The target is the flagellar protein FliT from Clostridium, possibly just one domain of it.

Target sequence: MKLDLERDMENLRDVTCELIDKLQKNDYDALENLMDERQKLLDNLEKLHCTKERYRDAIDQFQVITFQQKLSKIMAEKKHKLREKIDDISRRKSLTKGYNKHIGASIFSKKI

Starting nanobody, numbered sequentially along its chain: EVQLVESGGGLVQAGGSLRLSCVASGIELEISFLAWYRQPPGNERDWVATILGSYTDYADSVKGRFTVSRDNAKNTLYLQMNSLEPEDTATYYCWDWEDDIWGQGTLVTVSS

Folding the sequences together gives this model.
């Protein structure tokens, strides 16, 4: 089945909602895997070469901006605990500039 | 103004079913982070289920027996409870994470 844009946007929303839920419960064990999955979806969306109109329509259909804003809100509320987890992840993956990419900026940093 | 009102609690025999309702005003359920909690007599509130967008999750003790859902047209959150056990006896609350608003609760008593 080849509904790559809409399927990836729906999956992005669902992973974003799962991240929000896990953070609300202070469940940080799945954080690295969920953030990696989310990043893969963002990378795939960039590669699709769809029209700006199709991207905008899919973002609206799955309310991606709204759920991204909710993720940003709970990440700010959990900032201290997130910093601890980000430091731990960086130690395990070697201290690289990738540490800053995971949490230091908006997860959906590209303008759509 | 955000308000949540639970209903549908009552006395039911073990093995029975019950559906709880949470009527919301002042929020849009489709994009809201909502949860069901329960407080057994003499105990703390325990998380039961979460719904956000299409994402749902359940406490291990209720998986396969309880289903959270919503009707956006009626602005109502539901908790379908099947195969009830005496240990499910509790006051059930719905909760809105963004506004930190609780309903007043509805009592469920499961007799053996």
């Amino acid at each position: 089945m080849k509904l790559d844009l809409e399927r990836d946007m729906e999956n992005l929303r669902d992973v974003t909602c799962e991240l929000i839920d896990k953070l609300q419960k202070n469940d940080y064990d799945a954080l690295e895997n969920l953030m990696d999955e989310r990043q893969k979806l963002l990378d795939n969306l960039e590669k699709l070469h769809c029209t700006k109109e199709r991207y905008r329509d899919a973002i609206d259909q799955f309310q991606v901006i709204t759920f991204q804003q909710k993720l940003s809100k709970i990440m700010a509320e959990k900032k201290h605990k997130l910093r601890e987890k980000i430091d731990d992840i960086s130690r395990r993956k070697s201290l690289t500039k990738g540490y800053n990419k995971h949490i230091g900026a908006s997860i959906f940093s590209k303008k759509i | 103004e955000v308000q949540l009102v639970e209903s549908g609690g009552g006395l039911v025999q073990a093995g029975g079913s019950l559906r709880l309702s949470c009527v919301a005003s002042g929020i849009e359920l489709e994009i809201s982070f909502l949860a069901w909690y329960r407080q057994p007599p003499g105990n703390e509130r325990d998380w039961v289920a979460t719904i956000l967008g299409s994402y749902t999750d359940y406490a291990d003790s209720v998986k396969g027996r309880f289903t959270v859902s919503r009707d956006n047209a009626k602005n109502t959150l539901y908790l379908q409870m099947n195969s009830l056990e005496p240990e499910d006896t509790a006051t059930y609350y719905c909760w809105d994470w963004e506004d930190d608003i609780w309903g007043q609760g509805t009592l469920v008593t499961v007799s053996s």

All structures here, and all verdicts on whether binding rises, falls or holds steady, are computed rather than measured.

## Trial 1: Charge at position 30

Problem: What does Glu30Arg do in the binder's CDR1 loop?

Solution: It brings a large predicted loss, and the model cannot place the binder reliably. Glu30 only grazes target Gln63 and Phe67, so its contacts do not explain the result. The starting design remains the current lead.

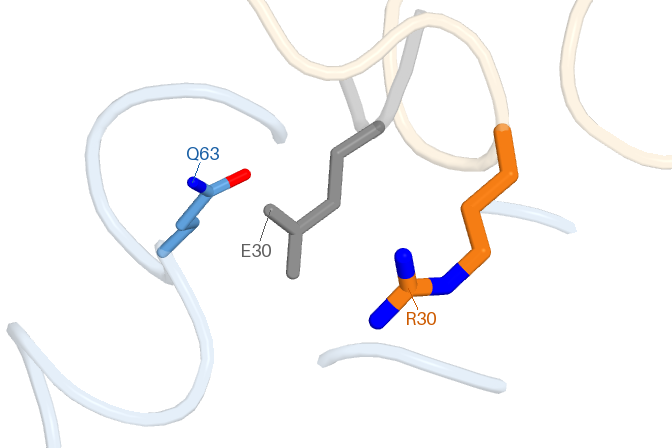
Glu30Arg near target Gln63, with the old side chain gray, the new one orange and target residues blue. In every panel, a dashed line is a polar contact in that particular model; a bond that most other predictions lack is treated as absent in the text.

## Trial 2: A smaller ring

Problem: How does Trp97Phe fare in CDR3?

Solution: The variant is expected to be a weaker binder. Trp97 rests against target Gln24, Lys73 and Ile74, while phenylalanine misses Lys73, perhaps because its single ring covers less surface. Trp97 stays.

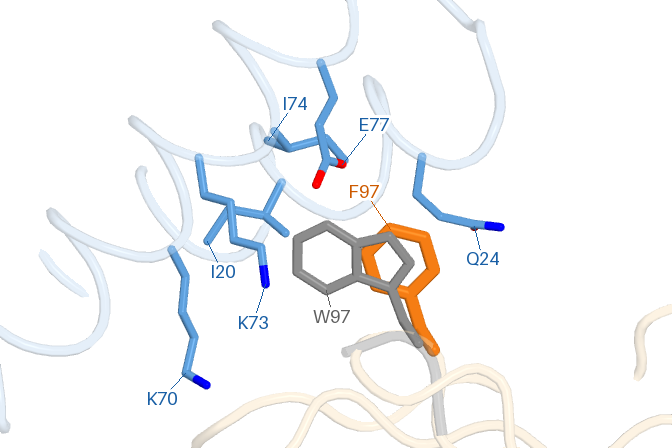
Trp97Phe among target Gln24, Lys70, Lys73 and Ile74.

## Trial 3: Two CDR2 positions

Problem: What follows from Gly53Asp/Tyr55Met?

Solution: Binding becomes far less likely, by the model, and no dependable complex emerges. Gly53 hardly meets target Phe67, but Tyr55 lies against target Cys17, Glu18 and Asp21 and hydrogen-bonds to Asp21. Methionine lacks both ring and hydroxyl, though either change could be responsible. Neither is kept.

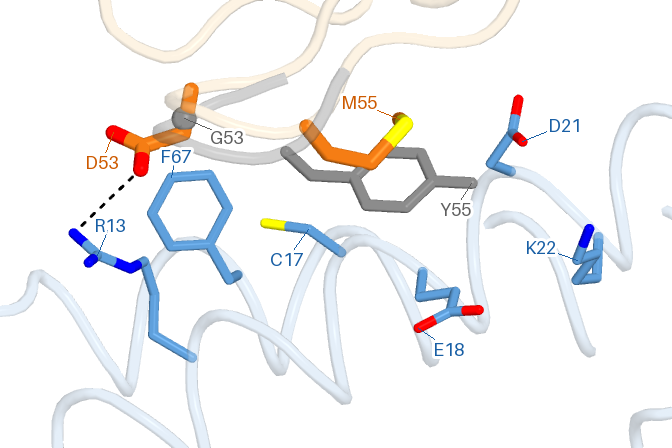
Gly53Asp/Tyr55Met with target Arg13, Cys17, Glu18, Asp21 and Phe67.

## Trial 4: A branch and a charge

Problem: Does Leu52Ile/Tyr55Lys suit CDR2?

Solution: The predicted loss is large, with no trustworthy placement. Leu52 occupies a hydrophobic patch of target Cys17, Ile20 and Phe67, and isoleucine keeps that chemistry. Lysine might seem suited to the target's acidic Glu18 and Asp21, but it gives up tyrosine's flat ring. The effects cannot be separated, and both changes are dropped.

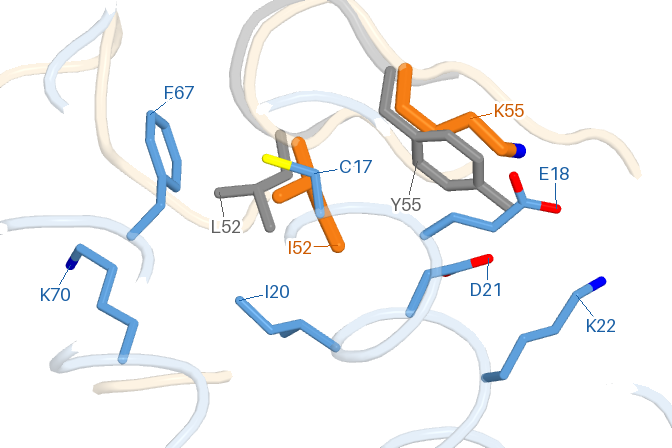
Leu52Ile/Tyr55Lys beside target Cys17, Glu18, Ile20, Asp21 and Phe67.

## Trial 5: A shorter acid

Problem: What happens with Glu98Asp in CDR3?

Solution: The modelled interaction gets stronger, making this the current lead. Both acids form a salt bridge with target Lys70. With aspartate, binder Leu52 and Trp97 also pack against that lysine, although Trp97 leaves target Gln24. The shorter side chain may hold Lys70 closer to the binder.

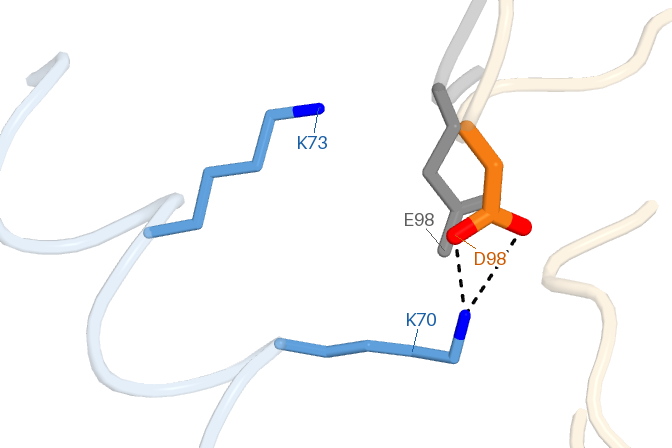
Glu98Asp with target Lys70 and Lys73.

## Trial 6: Serine at position 57

Problem: How does the current lead respond to Asp57Ser in CDR2?

Solution: Predicted binding is essentially unchanged. Asp57 forms salt bridges with target Lys22 and Lys25 but sits near the like-charged target Asp21. Serine trades both attraction and repulsion for a hydrogen bond to Asp21, and binder Thr50 gains one to Lys25. These effects seem to cancel, and Asp57 stays.

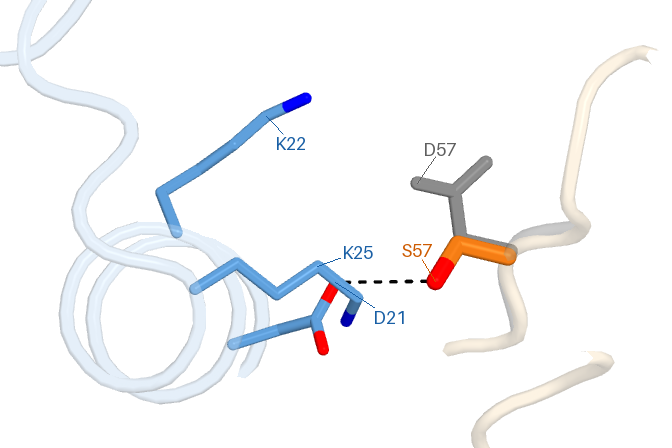
Asp57Ser facing target Asp21, Lys22 and Lys25.

## Trial 7: Serine at position 55

Problem: What does Tyr55Ser do in the same loop?

Solution: A much weaker binder is expected, so Tyr55 stays. Serine still touches target Cys17, but loses the packing against Glu18 and Asp21 and the hydrogen bond to Asp21. Binder Phe33 and Trp95 lose contacts too. A hydroxyl apparently needs the ring's reach and surface here.

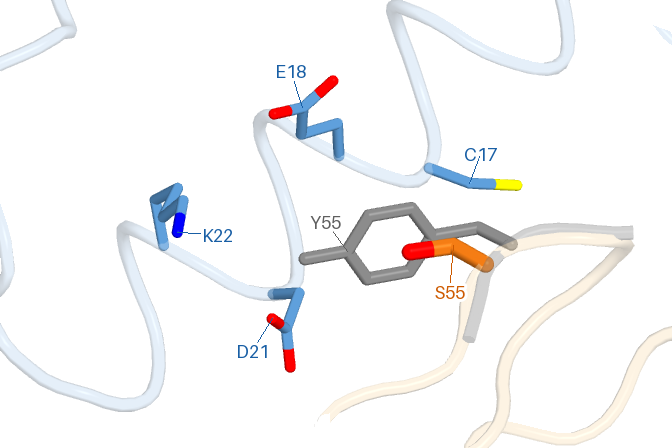
Tyr55Ser next to target Cys17, Glu18 and Asp21.

## Trial 8: Size at position 50

Problem: What is the effect of Thr50Trp in CDR2?

Solution: The result is a large predicted loss, without a credible complex. Thr50 fits against target Asp21 and hydrogen-bonds to it. Tryptophan is probably too bulky for that space, and threonine is retained.

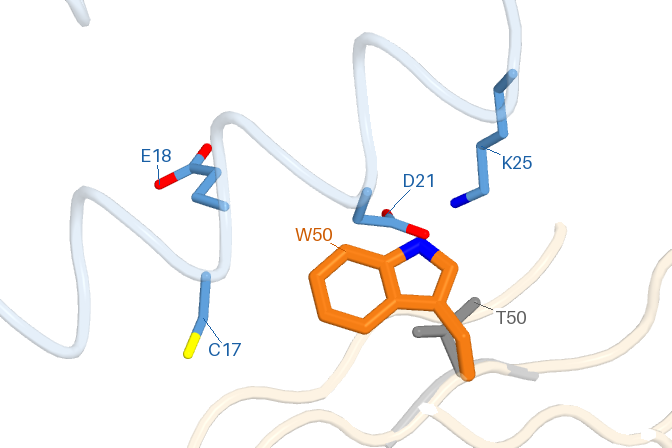
Thr50Trp laid onto the earlier design's pose, near target Asp21 and Lys25.

## Trial 9: Polar residues in CDR1

Problem: How does Ile31Glu/Phe33Asn fare?

Solution: By the model, it is far less likely to bind, and its position is uncertain. Ile31 packs against target Gln63 and Thr66, with a backbone hydrogen bond to Lys70, while Phe33 covers target Ile20, Asp21 and Gln24. Making both polar plausibly removes too much hydrophobic surface. The pair is discarded.

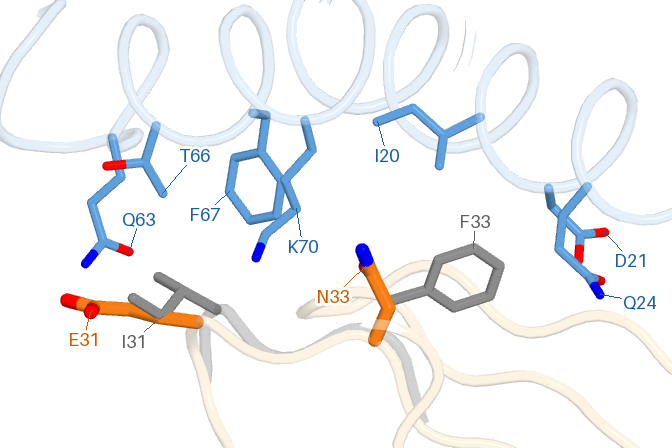
Ile31Glu/Phe33Asn laid onto the earlier design's pose, with target Ile20, Asp21, Gln24, Gln63 and Thr66.

## Trial 10: The acids at 57 and 98

Problem: What comes of Asp57Glu/Asp98Thr, spanning CDR2 and CDR3?

Solution: The modelled interaction gets much weaker, with no reliable arrangement. Threonine cannot keep the salt bridge to target Lys70, and glutamate extends a negative charge already close to target Asp21. Either could hurt, and both aspartates remain.

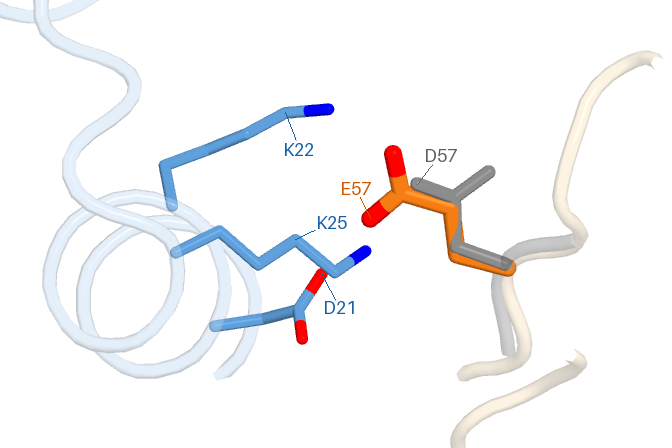
Asp57Glu laid onto the earlier design's pose, near target Asp21, Lys22 and Lys25.

## Trial 11: Charge at position 33

Problem: Does Phe33Arg suit CDR1?

Solution: It gives a large predicted loss and is dropped. Arginine gains a salt bridge to target Asp21 and a hydrogen bond to Gln24, but abandons Ile20 and nears the positive Lys25. Binder Thr50 loses its bond to Asp21, and Leu52 and Trp97 come off target Lys70. The new polar contacts seem a poor exchange for the ring.

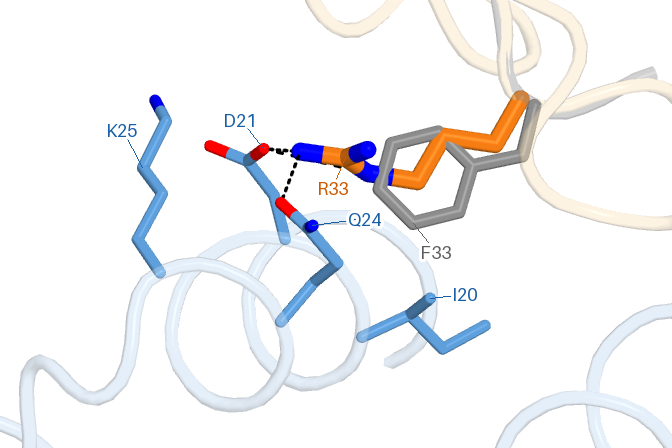
Phe33Arg among target Ile20, Asp21, Gln24 and Lys25.

## Trial 12: An amide and a phenol

Problem: What does Ser54Asn/Trp97Tyr do across CDR2 and CDR3?

Solution: Predicted binding holds about level, so the current lead stands. Ser54 hydrogen-bonds to target Arg13, which asparagine only brushes. Tyr97 keeps target Ile74, exchanges Lys70 and Lys73 for Gln24, and hydrogen-bonds to Glu77. That bond, impossible for phenylalanine, may make up for the smaller ring.

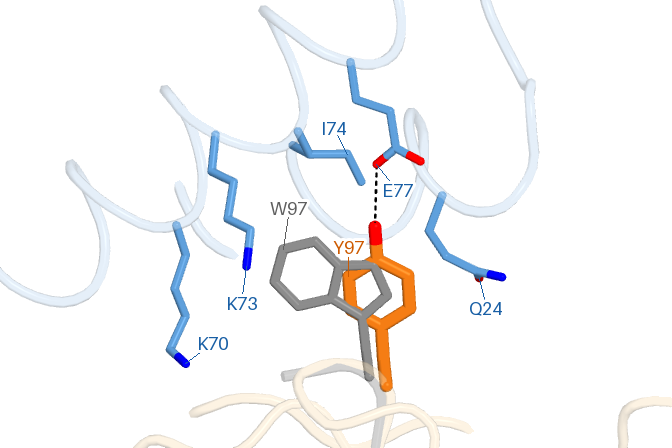
Trp97Tyr with target Gln24, Lys70, Lys73, Ile74 and Glu77.

## Trial 13: Neighbors in CDR2

Problem: How does Leu52Ile/Gly53Asp perform?

Solution: It is expected to be a weaker binder and is set aside. Ile52 keeps target Cys17, Ile20 and Phe67, swapping Lys70 for Asp21. Asp53 adds packing against target Arg13 and Phe67, plus a salt bridge to Arg13. The contacts do not explain the loss, though the loop may need glycine's flexibility.

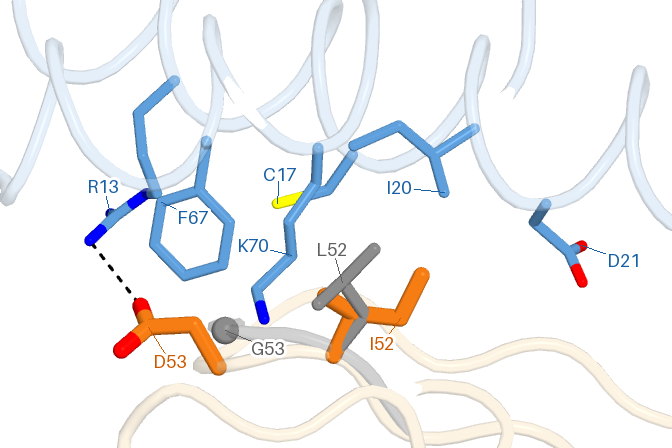
Leu52Ile/Gly53Asp with target Arg13, Cys17, Ile20 and Phe67.

## Trial 14: Glycine at position 33

Problem: What happens in CDR1 with Phe33Gly?

Solution: Binding is far less likely, by the model, so Phe33 stays. Glycine makes no lasting contact where the ring covered target Ile20, Asp21 and Gln24. Binder Trp95 also leaves Gln24, and Leu52 and Trp97 leave target Lys70, suggesting that the ring helps seat the other loops.

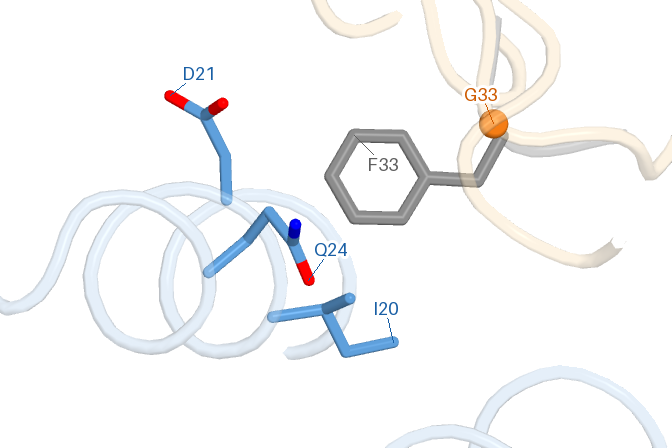
Phe33Gly opposite target Ile20, Asp21 and Gln24.

## Trial 15: Leucine and glutamine

Problem: What follows from Phe33Leu/Asp98Gln in CDR1 and CDR3?

Solution: A large loss is predicted, and the binder finds no convincing position. Leucine is hydrophobic but offers no flat face to target Ile20, Asp21 and Gln24, and neutral glutamine cannot form the salt bridge to target Lys70. Their shares of the loss are unknown, and neither is kept.

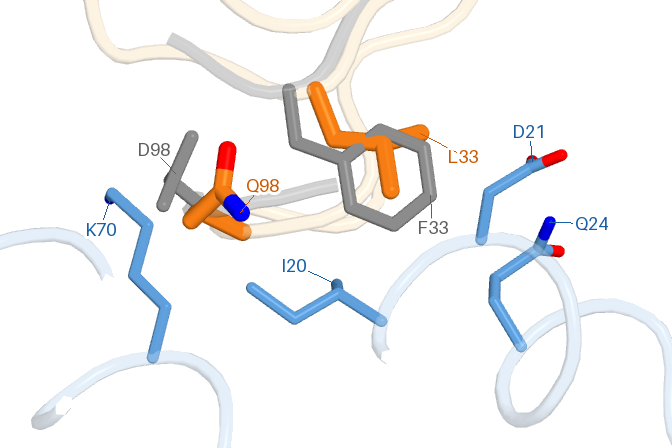
Phe33Leu/Asp98Gln with target Ile20, Asp21, Gln24 and Lys70.

## Trial 16: Positions 30 and 33

Problem: Does CDR1 accommodate Glu30Ser/Phe33Asn?

Solution: The modelled interaction weakens greatly, leaving no dependable structure. Glu30 has little contact with the target, whereas asparagine removes the ring over target Ile20. That makes position 33 the natural suspect, but Glu30Arg alone was also costly. Both changes are dropped.

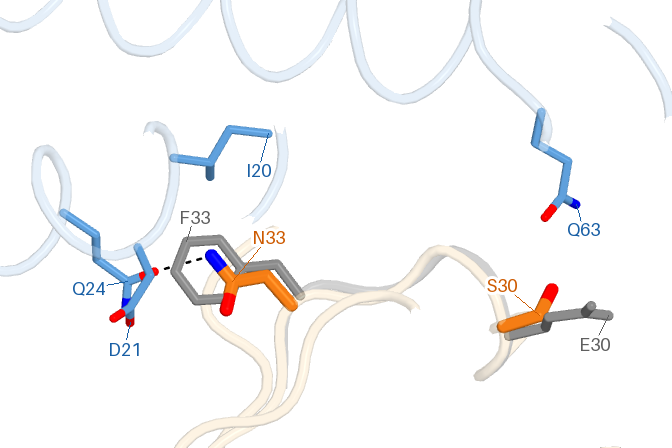
Glu30Ser/Phe33Asn near target Ile20, Asp21, Gln24 and Gln63.

## Trial 17: A hydroxyl and a branch

Problem: How does Phe33Tyr/Leu52Ile fare across CDR1 and CDR2?

Solution: It brings a predicted gain and becomes the current lead. Tyr33 preserves the ring's packing against target Ile20, Asp21 and Gln24 and adds a hydrogen bond to Asp21. Ile52 holds target Cys17, Ile20 and Phe67 but releases Lys70. Binder Thr50 loses Asp21, and Tyr55 loses Cys17. Adding a bond while keeping the ring is a plausible benefit, though neither change was tried alone.

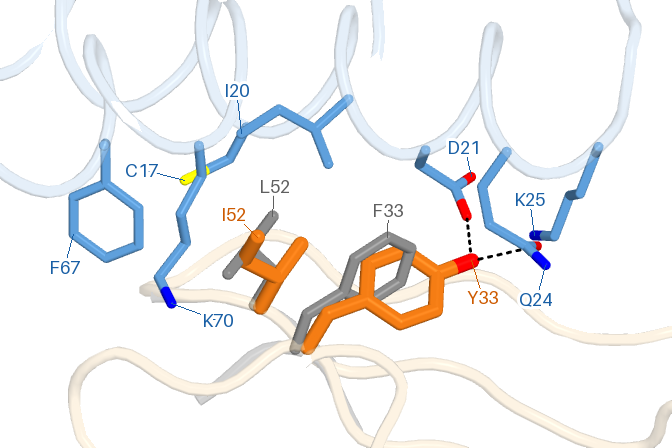
Phe33Tyr/Leu52Ile against target Cys17, Ile20, Asp21, Gln24 and Phe67.

## Trial 18: Longer side chains

Problem: What does Ile52Arg/Asp98Glu do in CDR2 and CDR3?

Solution: The variant is expected to be a far weaker binder, cannot be placed reliably, and is discarded. Glu98 paired with target Lys70 in the starting design, so the likelier cause is arginine's charge in the hydrophobic patch of target Cys17, Ile20 and Phe67.

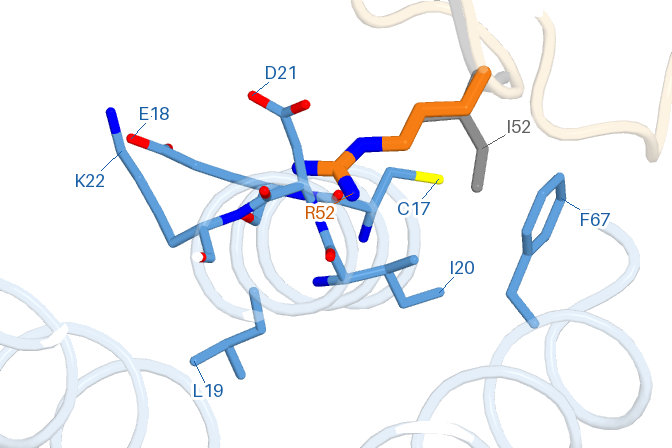
Ile52Arg laid onto the earlier design's pose, near target Cys17, Ile20 and Phe67.

## Trial 19: Charge at position 98

Problem: What is the effect of Asp98Lys in CDR3?

Solution: The predicted loss is large, with no credible complex, so Asp98 stays. Its salt bridge to target Lys70 presumably gives way to repulsion between two lysines, with target Lys73 also nearby.

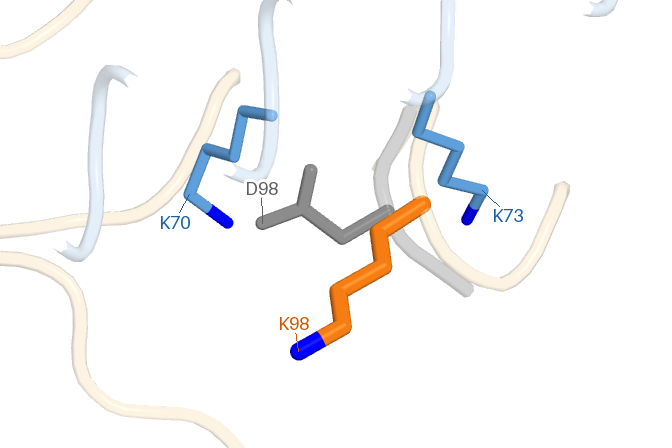
Asp98Lys laid onto the earlier design's pose, facing target Lys70 and Lys73.

## What FliT wants from a binder

The best design carries Phe33Tyr/Leu52Ile/Glu98Asp. Its interface is confidently modelled, and its predicted gain over the start is large.

Final sequence: EVQLVESGGGLVQAGGSLRLSCVASGIELEISYLAWYRQPPGNERDWVATIIGSYTDYADSVKGRFTVSRDNAKNTLYLQMNSLEPEDTATYYCWDWDDDIWGQGTLVTVSS

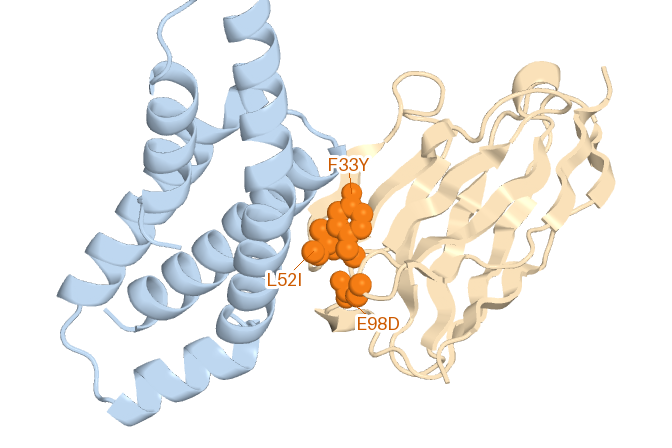
The whole final complex, with the target pale blue, the binder pale orange and the changed side chains as orange spheres.

The predictions favor aromatic rings at binder positions 33 and 55, ideally tyrosines that pack against the target helix and hydrogen-bond to its Asp21. They favor leucine or isoleucine at 52 for the target's Cys17, Ile20 and Phe67 patch, and an acid at 98, preferably aspartate, for target Lys70. Position 97 suits tryptophan against target Ile74, with tyrosine a possible alternative. Binder Ile31, Trp47 and Trp95 supply further packing, while position 57 accepts aspartate or serine.

The predictions disfavor removing the ring at 33 or 55, adding bulk at 50, and placing a positive charge at 30, 33, 98 or probably 52. Gly53 also seems best left alone. On this surface, a new salt bridge is not expected to make up for losing a well-seated ring.